A lysine on a loop between helices lies at the heart of this site, contacted by both chains of an antibody Fv. It belongs to the target, a helix-turn-helix protein from Bacillota. All structures and binding changes here come from computation, not measurement.

Target sequence: MSYIALNTKRLIQSKGLKQKRVAEKAGYNPKKFSDMLNGRKLITADDVLPIAEALEVSANDLLKRPNDIVIKSED

Starting antibody: VH: QVQLVQSGAEVKKPGASVKVSCKAFGYTFTDYDMHWVRQAPGQGLEWVGWINLQVGLTNYAQKFQGRVTMTRDTSISTAYMELSRLRSDDTAVYYCAREDPETGAVDIWGQGTMVTVSS VL: DIQMTQSPSSVSASVGDRVTIACRASESIYDDLNWYQQRPGKAPQLLIYAASKLQSGVPSRFSGSGSGTDFTLTINSLQPEDFATYYCQQDLILALTFGGGTKLEIK

The predicted pose of the binder on its target:
């Protein structure tokens, strides 16, 4: 999974946002944005700033390595 | 073809816990977020919470914070909602419902699971 | 949280009538408003999304209008299967919130 995709999903969740609205604010069709976050379309360097600006975070917040994923599936 | 199938009705005593399952059919499970919504007898719809099924992130309504846990098992396309320390006013039909990321709308609902809490 | 106020709480009407149901949000939700139909004993079903867009398979006698805080569901030429409870719901932000419902009864 792309670091940018995971960091974006986490920021959407922590800010209580709707993915569709973030997509529109960043200038994306919601279907394209969904495909980007789910790995069906590439996220390129040119995508970082529009996404970061829509989320009101720095580019570094999107690029940083996810430290720890502690969200367990129920078995 | 596209459907959500929930586990059967439950009768519980106050103080117990209940875990409701919701199995998805006919679509890619992790492409759609899942909501849980409840409806007390004769009452309206009340949002319980949300889970991102790909990574397992959650948000819960304030009144359920600390009592509800939402999880999923992606290998069997199944979401779960567990509600603990049940009380009589938790008696309701509990629905799972998927959110379409393209429209933002909740478009497919499970058939509902009646949870009855009585002493 | 965004509160959704729905009116009327119930309405009696006859087959063939036109019915309107109002929904008001406590703050602007732009067009992020959905309408659901719930028949007795059944799960809700999506009718309208984005305030005015008809969900696939929903008859054209249903229509939605409004933006901002004030929204309307209109049912033209009521059919016997339309007697149900209707809910509006905002999906601008979590927590999702619903109107209190409008029960549409046969006169």
């Amino acid at each position: 999974m792309s670091y940018i995709a995971l960091n974006t999903k986490r920021l959407i969740q922590s800010k209580g946002l709707k993915q569709k609205r973030v997509a529109e604010k960043a200038g994306y069709n919601p279907k394209k944005f969904s495909d980007m976050l789910n790995g069906r379309k590439l996220i390129t360097a040119d995508d970082v700033l529009p996404i970061a600006e829509a989320l009101e975070v720095s580019a570094n917040d999107l690029l940083k390595r996810p430290n720890d994923i502690v969200i367990k599936s129920e078995d | 073809q596209v459907q959500l199938v929930q586990s059967g009705a439950e009768v519980k005593k106050p103080g117990a816990s209940v875990k409701v399952s919701c199995k998805a059919f006919g679509y890619t499970f992790t492409d759609y977020d899942m909501h849980w919504v409840r409806q007390a007898p004769g009452q309206g719809l009340e949002w319980v919470g949300w889970i991102n099924l790909q990574v397992g992130l959650t948000n819960y309504a304030q009144k359920f914070q600390g009592r509800v846990t939402m999880t999923r098992d992606t290998s069997i396309s199944t979401a779960y909602m567990e509600l603990s320390r049940l009380r009589s006013d938790d008696t309701a039909v509990y629905y799972c419902a998927r959110e379409d990321p393209e429209t933002g709308a909740v478009d497919i609902w499970g058939q509902g699971t009646m949870v009855t809490v009585s002493s | 949280d965004i509160q959704m106020t729905q009116s009327p709480s119930s309405v009696s009407a006859s087959v063939g009538d036109r019915v309107t149901i109002a929904c008001r949000a406590s703050e602007s939700i732009y067009d992020d408003l959905n309408w659901y139909q719930q028949r007795p004993g059944k799960a809700p079903q999506l009718l309208i999304y984005a305030a005015s867009k008809l969900q696939s398979g929903v008859p054209s006698r249903f229509s939605g209008s409004g933006s901002g805080t004030d929204f309307t569901l209109t049912i033209n030429s009521l059919q016997p299967e339309d007697f149900a409870t209707y809910y509006c719901q905002q999906d601008l932000i979590l927590a999702l919130t619903f109107g209190g419902g409008t029960k549409l009864e046969i006169k």

Antibody residues are marked HC (heavy chain) or LC (light chain) and numbered sequentially along each chain; unmarked residues are the target's. The central lysine is Lys18, initially paired with HC Glu99.

## Variant 1

Problem: Predict the effect of HC Asp31 to Leu with LC Leu92 to Gly on complex formation.

Solution: Complex formation is predicted to be strongly disfavoured. HC Asp31 forms a salt bridge with Arg40 that leucine cannot make, while LC Leu92 only grazes Lys18 and Arg21. The variant cannot be placed reliably on the target, and either mutation could be responsible.

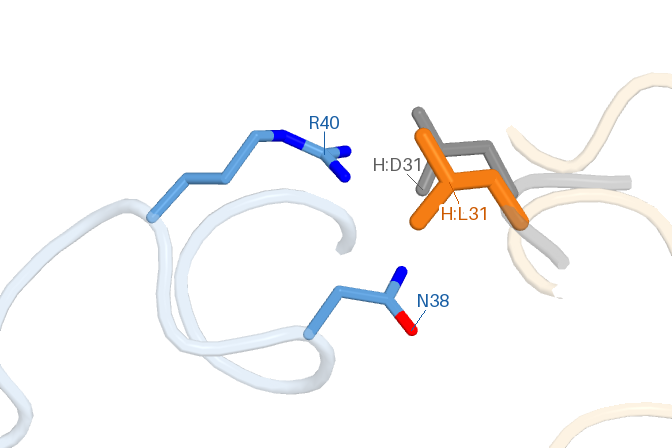
HC Asp31 to Leu beside Asn38 and Arg40, with the old side chain gray, the new one orange and target residues blue. The close-ups each come from a single predicted structure, whose polar contacts are dashed; a bond that most other predictions lack is treated as absent in the text.

## Variant 2

Problem: Does HC Gly56 to Val with HC Leu57 to Tyr make binding tighter or looser?

Solution: Much looser, by prediction. HC Gly56 brushes Ile71, and HC Leu57 rests against the helix carrying Lys9, Arg10 and Gln13. Larger side chains may crowd this surface, though no dependable structure emerges to show it.

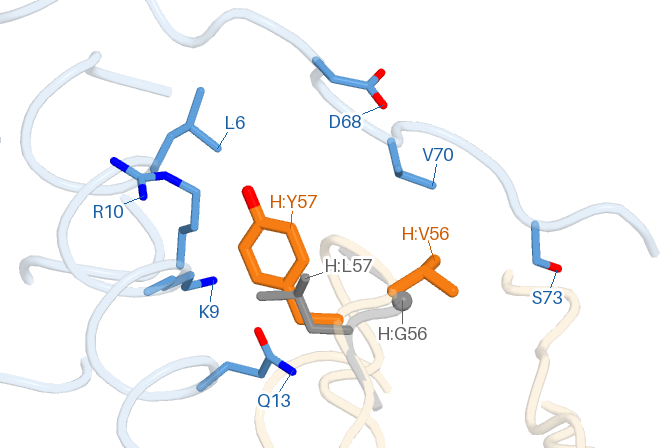
HC Leu57 to Tyr and HC Gly56 to Val near Lys9, Arg10 and Gln13.

## Variant 3

Problem: Explain briefly how HC Gly104 to Arg with LC Tyr30 to Phe changes binding.

Solution: It severely erodes predicted binding. HC Gly104 hydrogen-bonds to Lys18 through its backbone, while LC Tyr30 scarcely reaches Arg21. The new arrangement is uncertain, but a bulky, positive arginine plausibly suits this lysine's surroundings poorly.

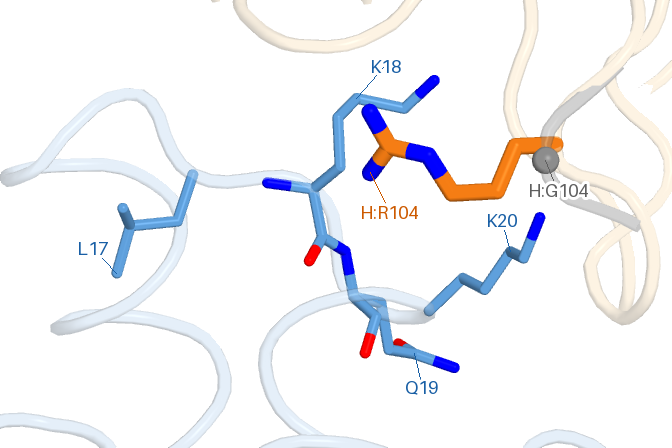
HC Gly104 to Arg, overlaid on the earlier design's pose, beside Lys18, Gln19 and Lys20.

## Variant 4

Problem: Predict how HC Pro101 to Leu affects complex formation.

Solution: It is predicted to leave complex formation about the same. This CDR-H3 side chain trades contact with Ser34 for Gln19, and LC Asp31 loses its salt bridge to Arg21. The starting antibody remains the best design so far.

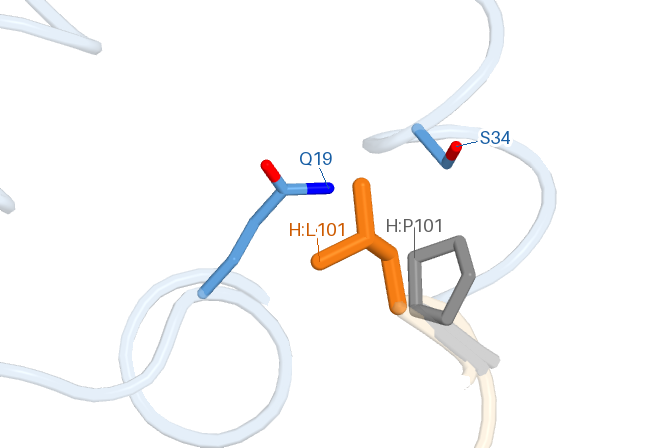
HC Pro101 to Leu with Gln19 and Ser34.

## Variant 5

Problem: Would the LC Ile93 to Met variant bind more tightly or more loosely?

Solution: More tightly, the prediction says. In CDR-L3, isoleucine skims Gly16 and Lys18; the longer, flexible methionine also brushes Lys15 and Leu17. These faint contacts hardly explain the gain, especially as LC Asp91 loses its backbone hydrogen bond to Lys18. LC Met93 is carried forward.

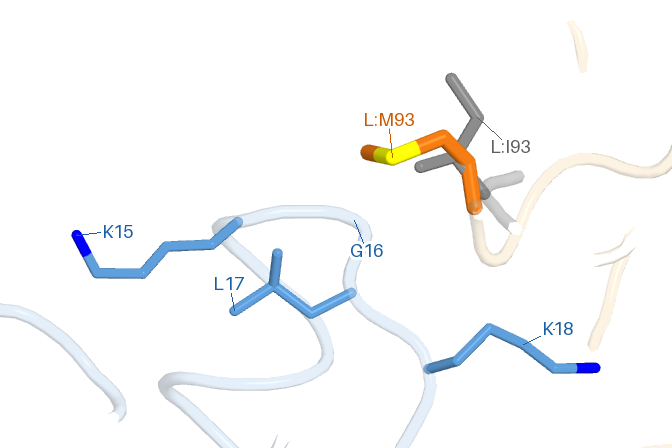
LC Ile93 to Met alongside Lys15, Gly16, Leu17 and Lys18.

## Variant 6

Problem: How does HC Gln54 to Tyr with LC Met93 to Glu change binding?

Solution: It sharply erodes modelled binding. HC Gln54 hydrogen-bonds to Lys9 and leans on Asn38, while LC Met93 skims the Lys18 loop. A rigid ring or a new charge might fit badly, but without a trustworthy complex the cause stays open.

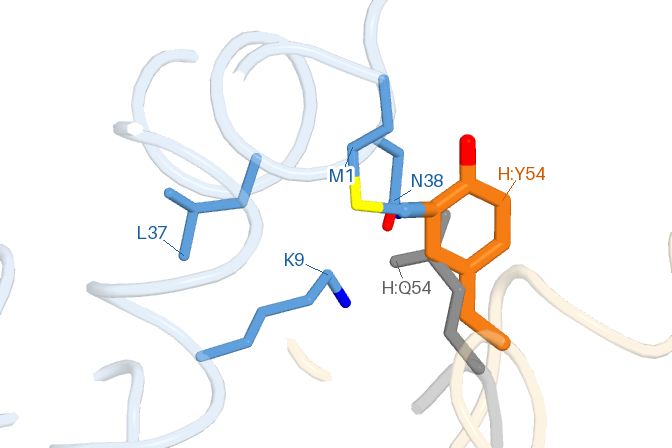
HC Gln54 to Tyr among Met1, Lys9, Leu37 and Asn38.

## Variant 7

Problem: Predict the outcome of HC Gly56 to Arg with HC Gly104 to Tyr.

Solution: Complex formation is expected to be heavily disfavoured. HC Gly56 lies near Ile71, and the HC Gly104 backbone bonds to Lys18. No convincing placement emerges; perhaps one or both positions lack room for a large side chain.

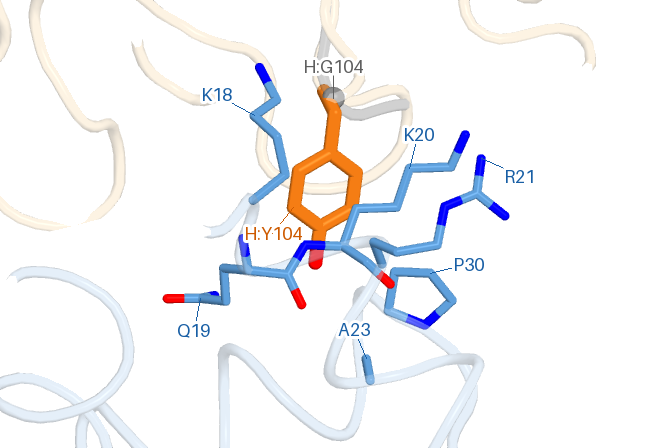
HC Gly104 to Tyr, superimposed on the earlier design's pose, near Lys18, Lys20 and Arg21.

## Variant 8

Problem: Is binding tighter or looser after HC Gln54 to Tyr with HC Glu99 to Lys?

Solution: Far looser, as computed. The acid that pairs with Lys18 becomes a positive residue likely to repel it, while tyrosine again replaces the amide bonded to Lys9. The complex is too uncertain to show new contacts, and neither mutation is tested alone.

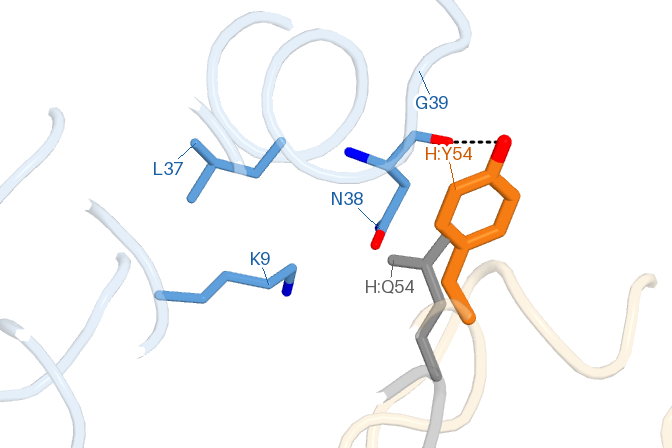
HC Gln54 to Tyr near Lys9, Leu37, Asn38 and Gly39.

## Variant 9

Problem: Explain how HC Asp31 to Gly with HC Val55 to Ile alters binding.

Solution: It erodes predicted binding. Glycine gives up the Arg40 salt bridge, and isoleucine keeps valine's contact with Lys9 but not Met1. HC Gln54 also leaves Asn38, and HC Leu57 leaves Lys9. New packing of LC Tyr30 against Arg21 and HC Glu102 against Ser34 apparently cannot compensate, and that glutamate now approaches the like-charged Asp35.

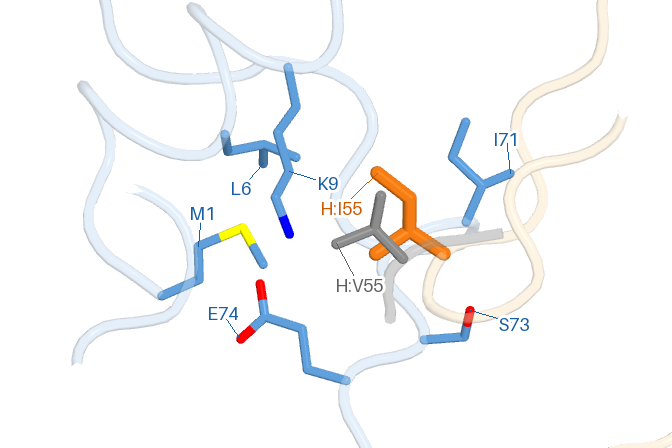
HC Val55 to Ile with Met1, Leu6, Lys9 and Ile71.

## Variant 10

Problem: Predict what HC Pro101 to Leu with LC Leu94 to Ile does to complex formation.

Solution: Complex formation is predicted to be favoured. LC Ile94 keeps the backbone hydrogen bond and packing with Gly16 and adds hydrophobic contact with Leu17. HC Leu101 only grazes the target where proline rested on Ser34. Elsewhere, HC Asn59 bonds to Gln13, LC Asp91 regains its backbone bond to Lys18, and LC Met93 settles against Gly16.

Since HC Leu101 alone is about neutral in variant 4, LC Ile94 is the likelier contributor, although the background differs. Both mutations are carried forward.

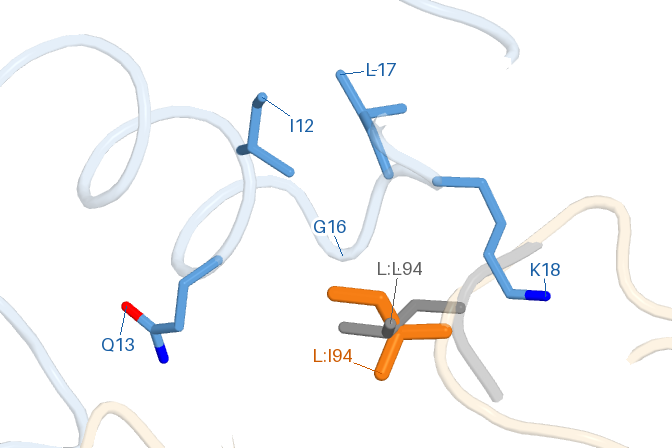
LC Leu94 to Ile beside Gln13, Gly16 and Leu17.

## Variant 11

Problem: Does the LC Ile94 to Arg variant bind more tightly or more loosely than the best design so far?

Solution: Much more loosely, according to the model. Arginine retains the Gly16 and Leu17 contacts and adds hydrogen bonds to the backbones of Ile12 and Leu17. However, the LC Asp32 salt bridge to Lys20 disappears, as do the hydrogen bonds from HC Asn59 to Gln13 and LC Asp91 to Lys18. Accommodating a long, positive side chain seems to disturb the wider interface.

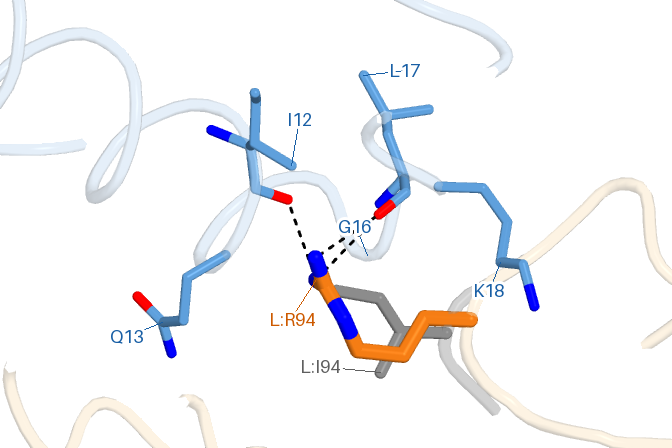
LC Ile94 to Arg with Ile12, Gly16 and Leu17.

## Variant 12

Problem: Say briefly how HC Asp31 to Leu with HC Gln54 to Asn changes binding.

Solution: It weakens computed binding. Leucine touches Arg40 but cannot pair with its charge. The shorter asparagine keeps the Lys9 hydrogen bond while losing Met1 and Asn38. Every variant that removes HC Asp31 fares worse, suggesting its salt bridge matters, though each carries a second mutation.

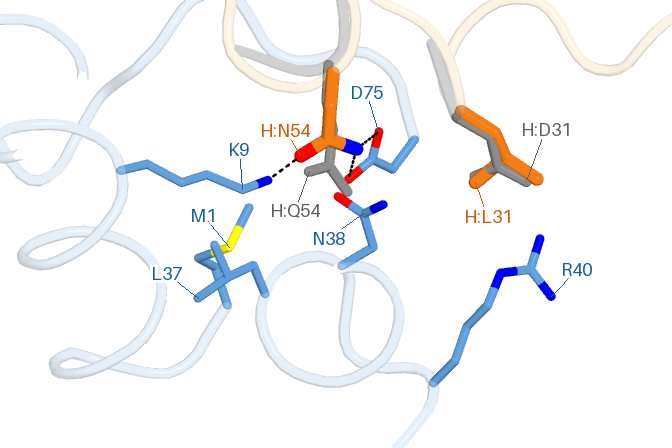
HC Gln54 to Asn and HC Asp31 to Leu with Met1, Lys9, Asn38 and Arg40.

## Variant 13

Problem: Predict the effect of HC Leu57 to Trp on complex formation.

Solution: Complex formation is predicted to be greatly disfavoured. Tryptophan keeps leucine's contacts with Lys9, Arg10 and Gln13 and reaches Leu6. Yet HC Gln54 loses Met1 and Asn38, and HC Val55 loses Met1, suggesting that the large ring displaces its CDR-H2 neighbours.

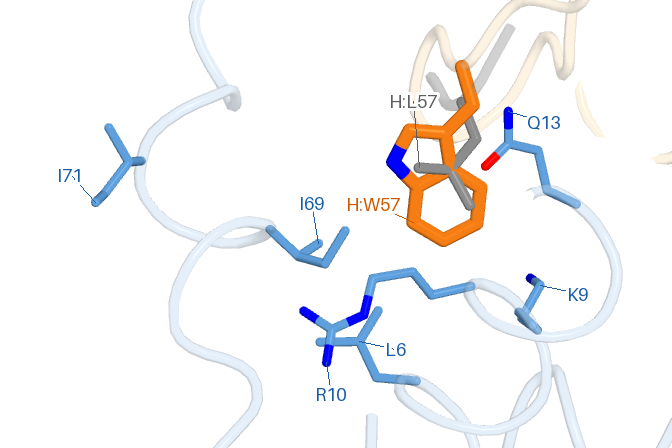
HC Leu57 to Trp beside Leu6, Lys9, Arg10 and Gln13.

## Variant 14

Problem: Would HC Glu99 to Gln with LC Asp91 to Ala tighten or loosen binding?

Solution: It is expected to loosen binding drastically. In the best design so far, both acids form salt bridges with Lys18. Neutralising them leaves no credible bound arrangement, which points to this charge pairing as an anchor without showing which acid matters more.

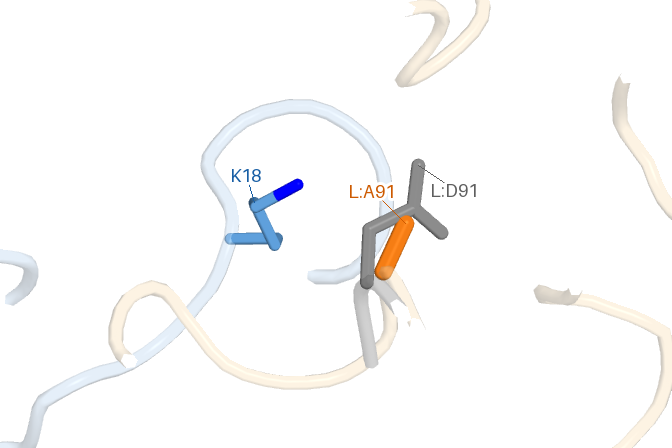
LC Asp91 to Ala, overlaid on the earlier design's pose, next to Lys18.

## Variant 15

Problem: Explain how HC Asn52 to Asp with LC Tyr30 to Glu changes binding.

Solution: It boosts predicted binding. HC Asn52 merely brushes Lys9, whereas the similarly sized aspartate forms a salt bridge with it. LC Tyr30 has no lasting contact, whereas glutamate pairs with Arg21, against which LC Leu92 now rests. These gains appear to outweigh the lost bonds from HC Gln54 to Lys9, LC Asp31 to Arg21 and the LC Asp91 backbone to Lys18. Both mutations are kept, their separate contributions unknown.

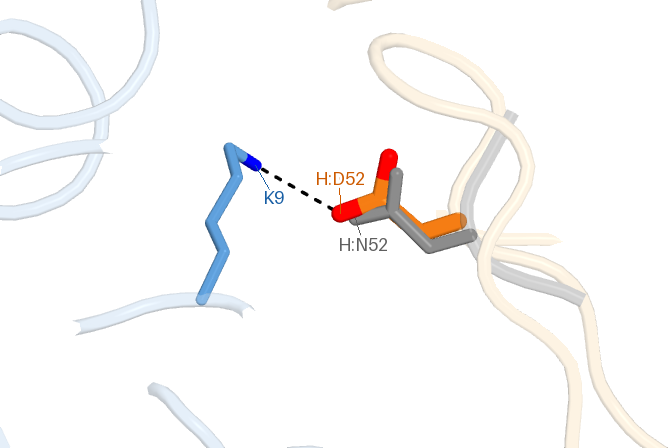
HC Asn52 to Asp beside Lys9.

## What the target wants

Variant 15 is the best design overall, predicted to bind far better than the start. It carries HC Asp52, HC Leu101, LC Glu30, LC Met93 and LC Ile94.

Final antibody: VH: QVQLVQSGAEVKKPGASVKVSCKAFGYTFTDYDMHWVRQAPGQGLEWVGWIDLQVGLTNYAQKFQGRVTMTRDTSISTAYMELSRLRSDDTAVYYCAREDLETGAVDIWGQGTMVTVSS VL: DIQMTQSPSSVSASVGDRVTIACRASESIEDDLNWYQQRPGKAPQLLIYAASKLQSGVPSRFSGSGSGTDFTLTINSLQPEDFATYYCQQDLMIALTFGGGTKLEIK

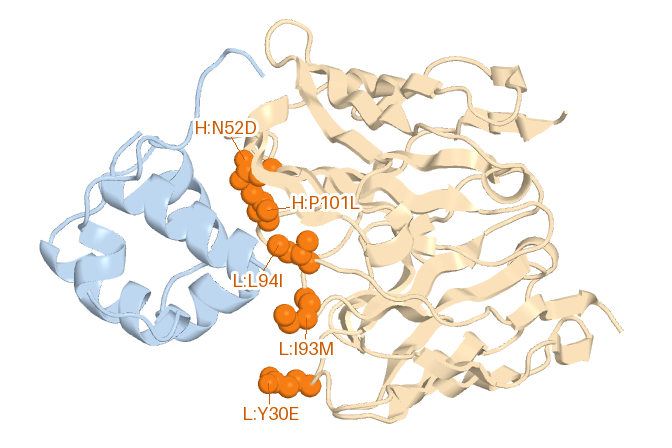
The whole final complex, with the target pale blue, the antibody pale orange and side chains that differ from the start as orange spheres.

The predictions favour acids facing the target's basic residues: HC Glu99 and LC Asp91 at Lys18, HC Asp52 at Lys9, HC Asp31 at Arg40, LC Glu30 at Arg21, and LC Asp32 at Lys20 and Arg21.

Between these charges, they favour medium-sized hydrophobic side chains, with LC Met93 and LC Ile94 over Gly16 and Leu17, and HC Val55 and HC Leu57 around Lys9. HC Gln54 reaches Asn38, while HC Trp50, the HC Thr58 backbone and HC Asn59 hold Gln13.

They argue against removing the acids at Lys18 or Arg40, and against HC Trp57 or LC Arg94, whose added local contacts come with losses elsewhere. Keeping HC Gly56 and HC Gly104 and avoiding HC Tyr54 also look prudent, although that evidence comes only from paired mutations.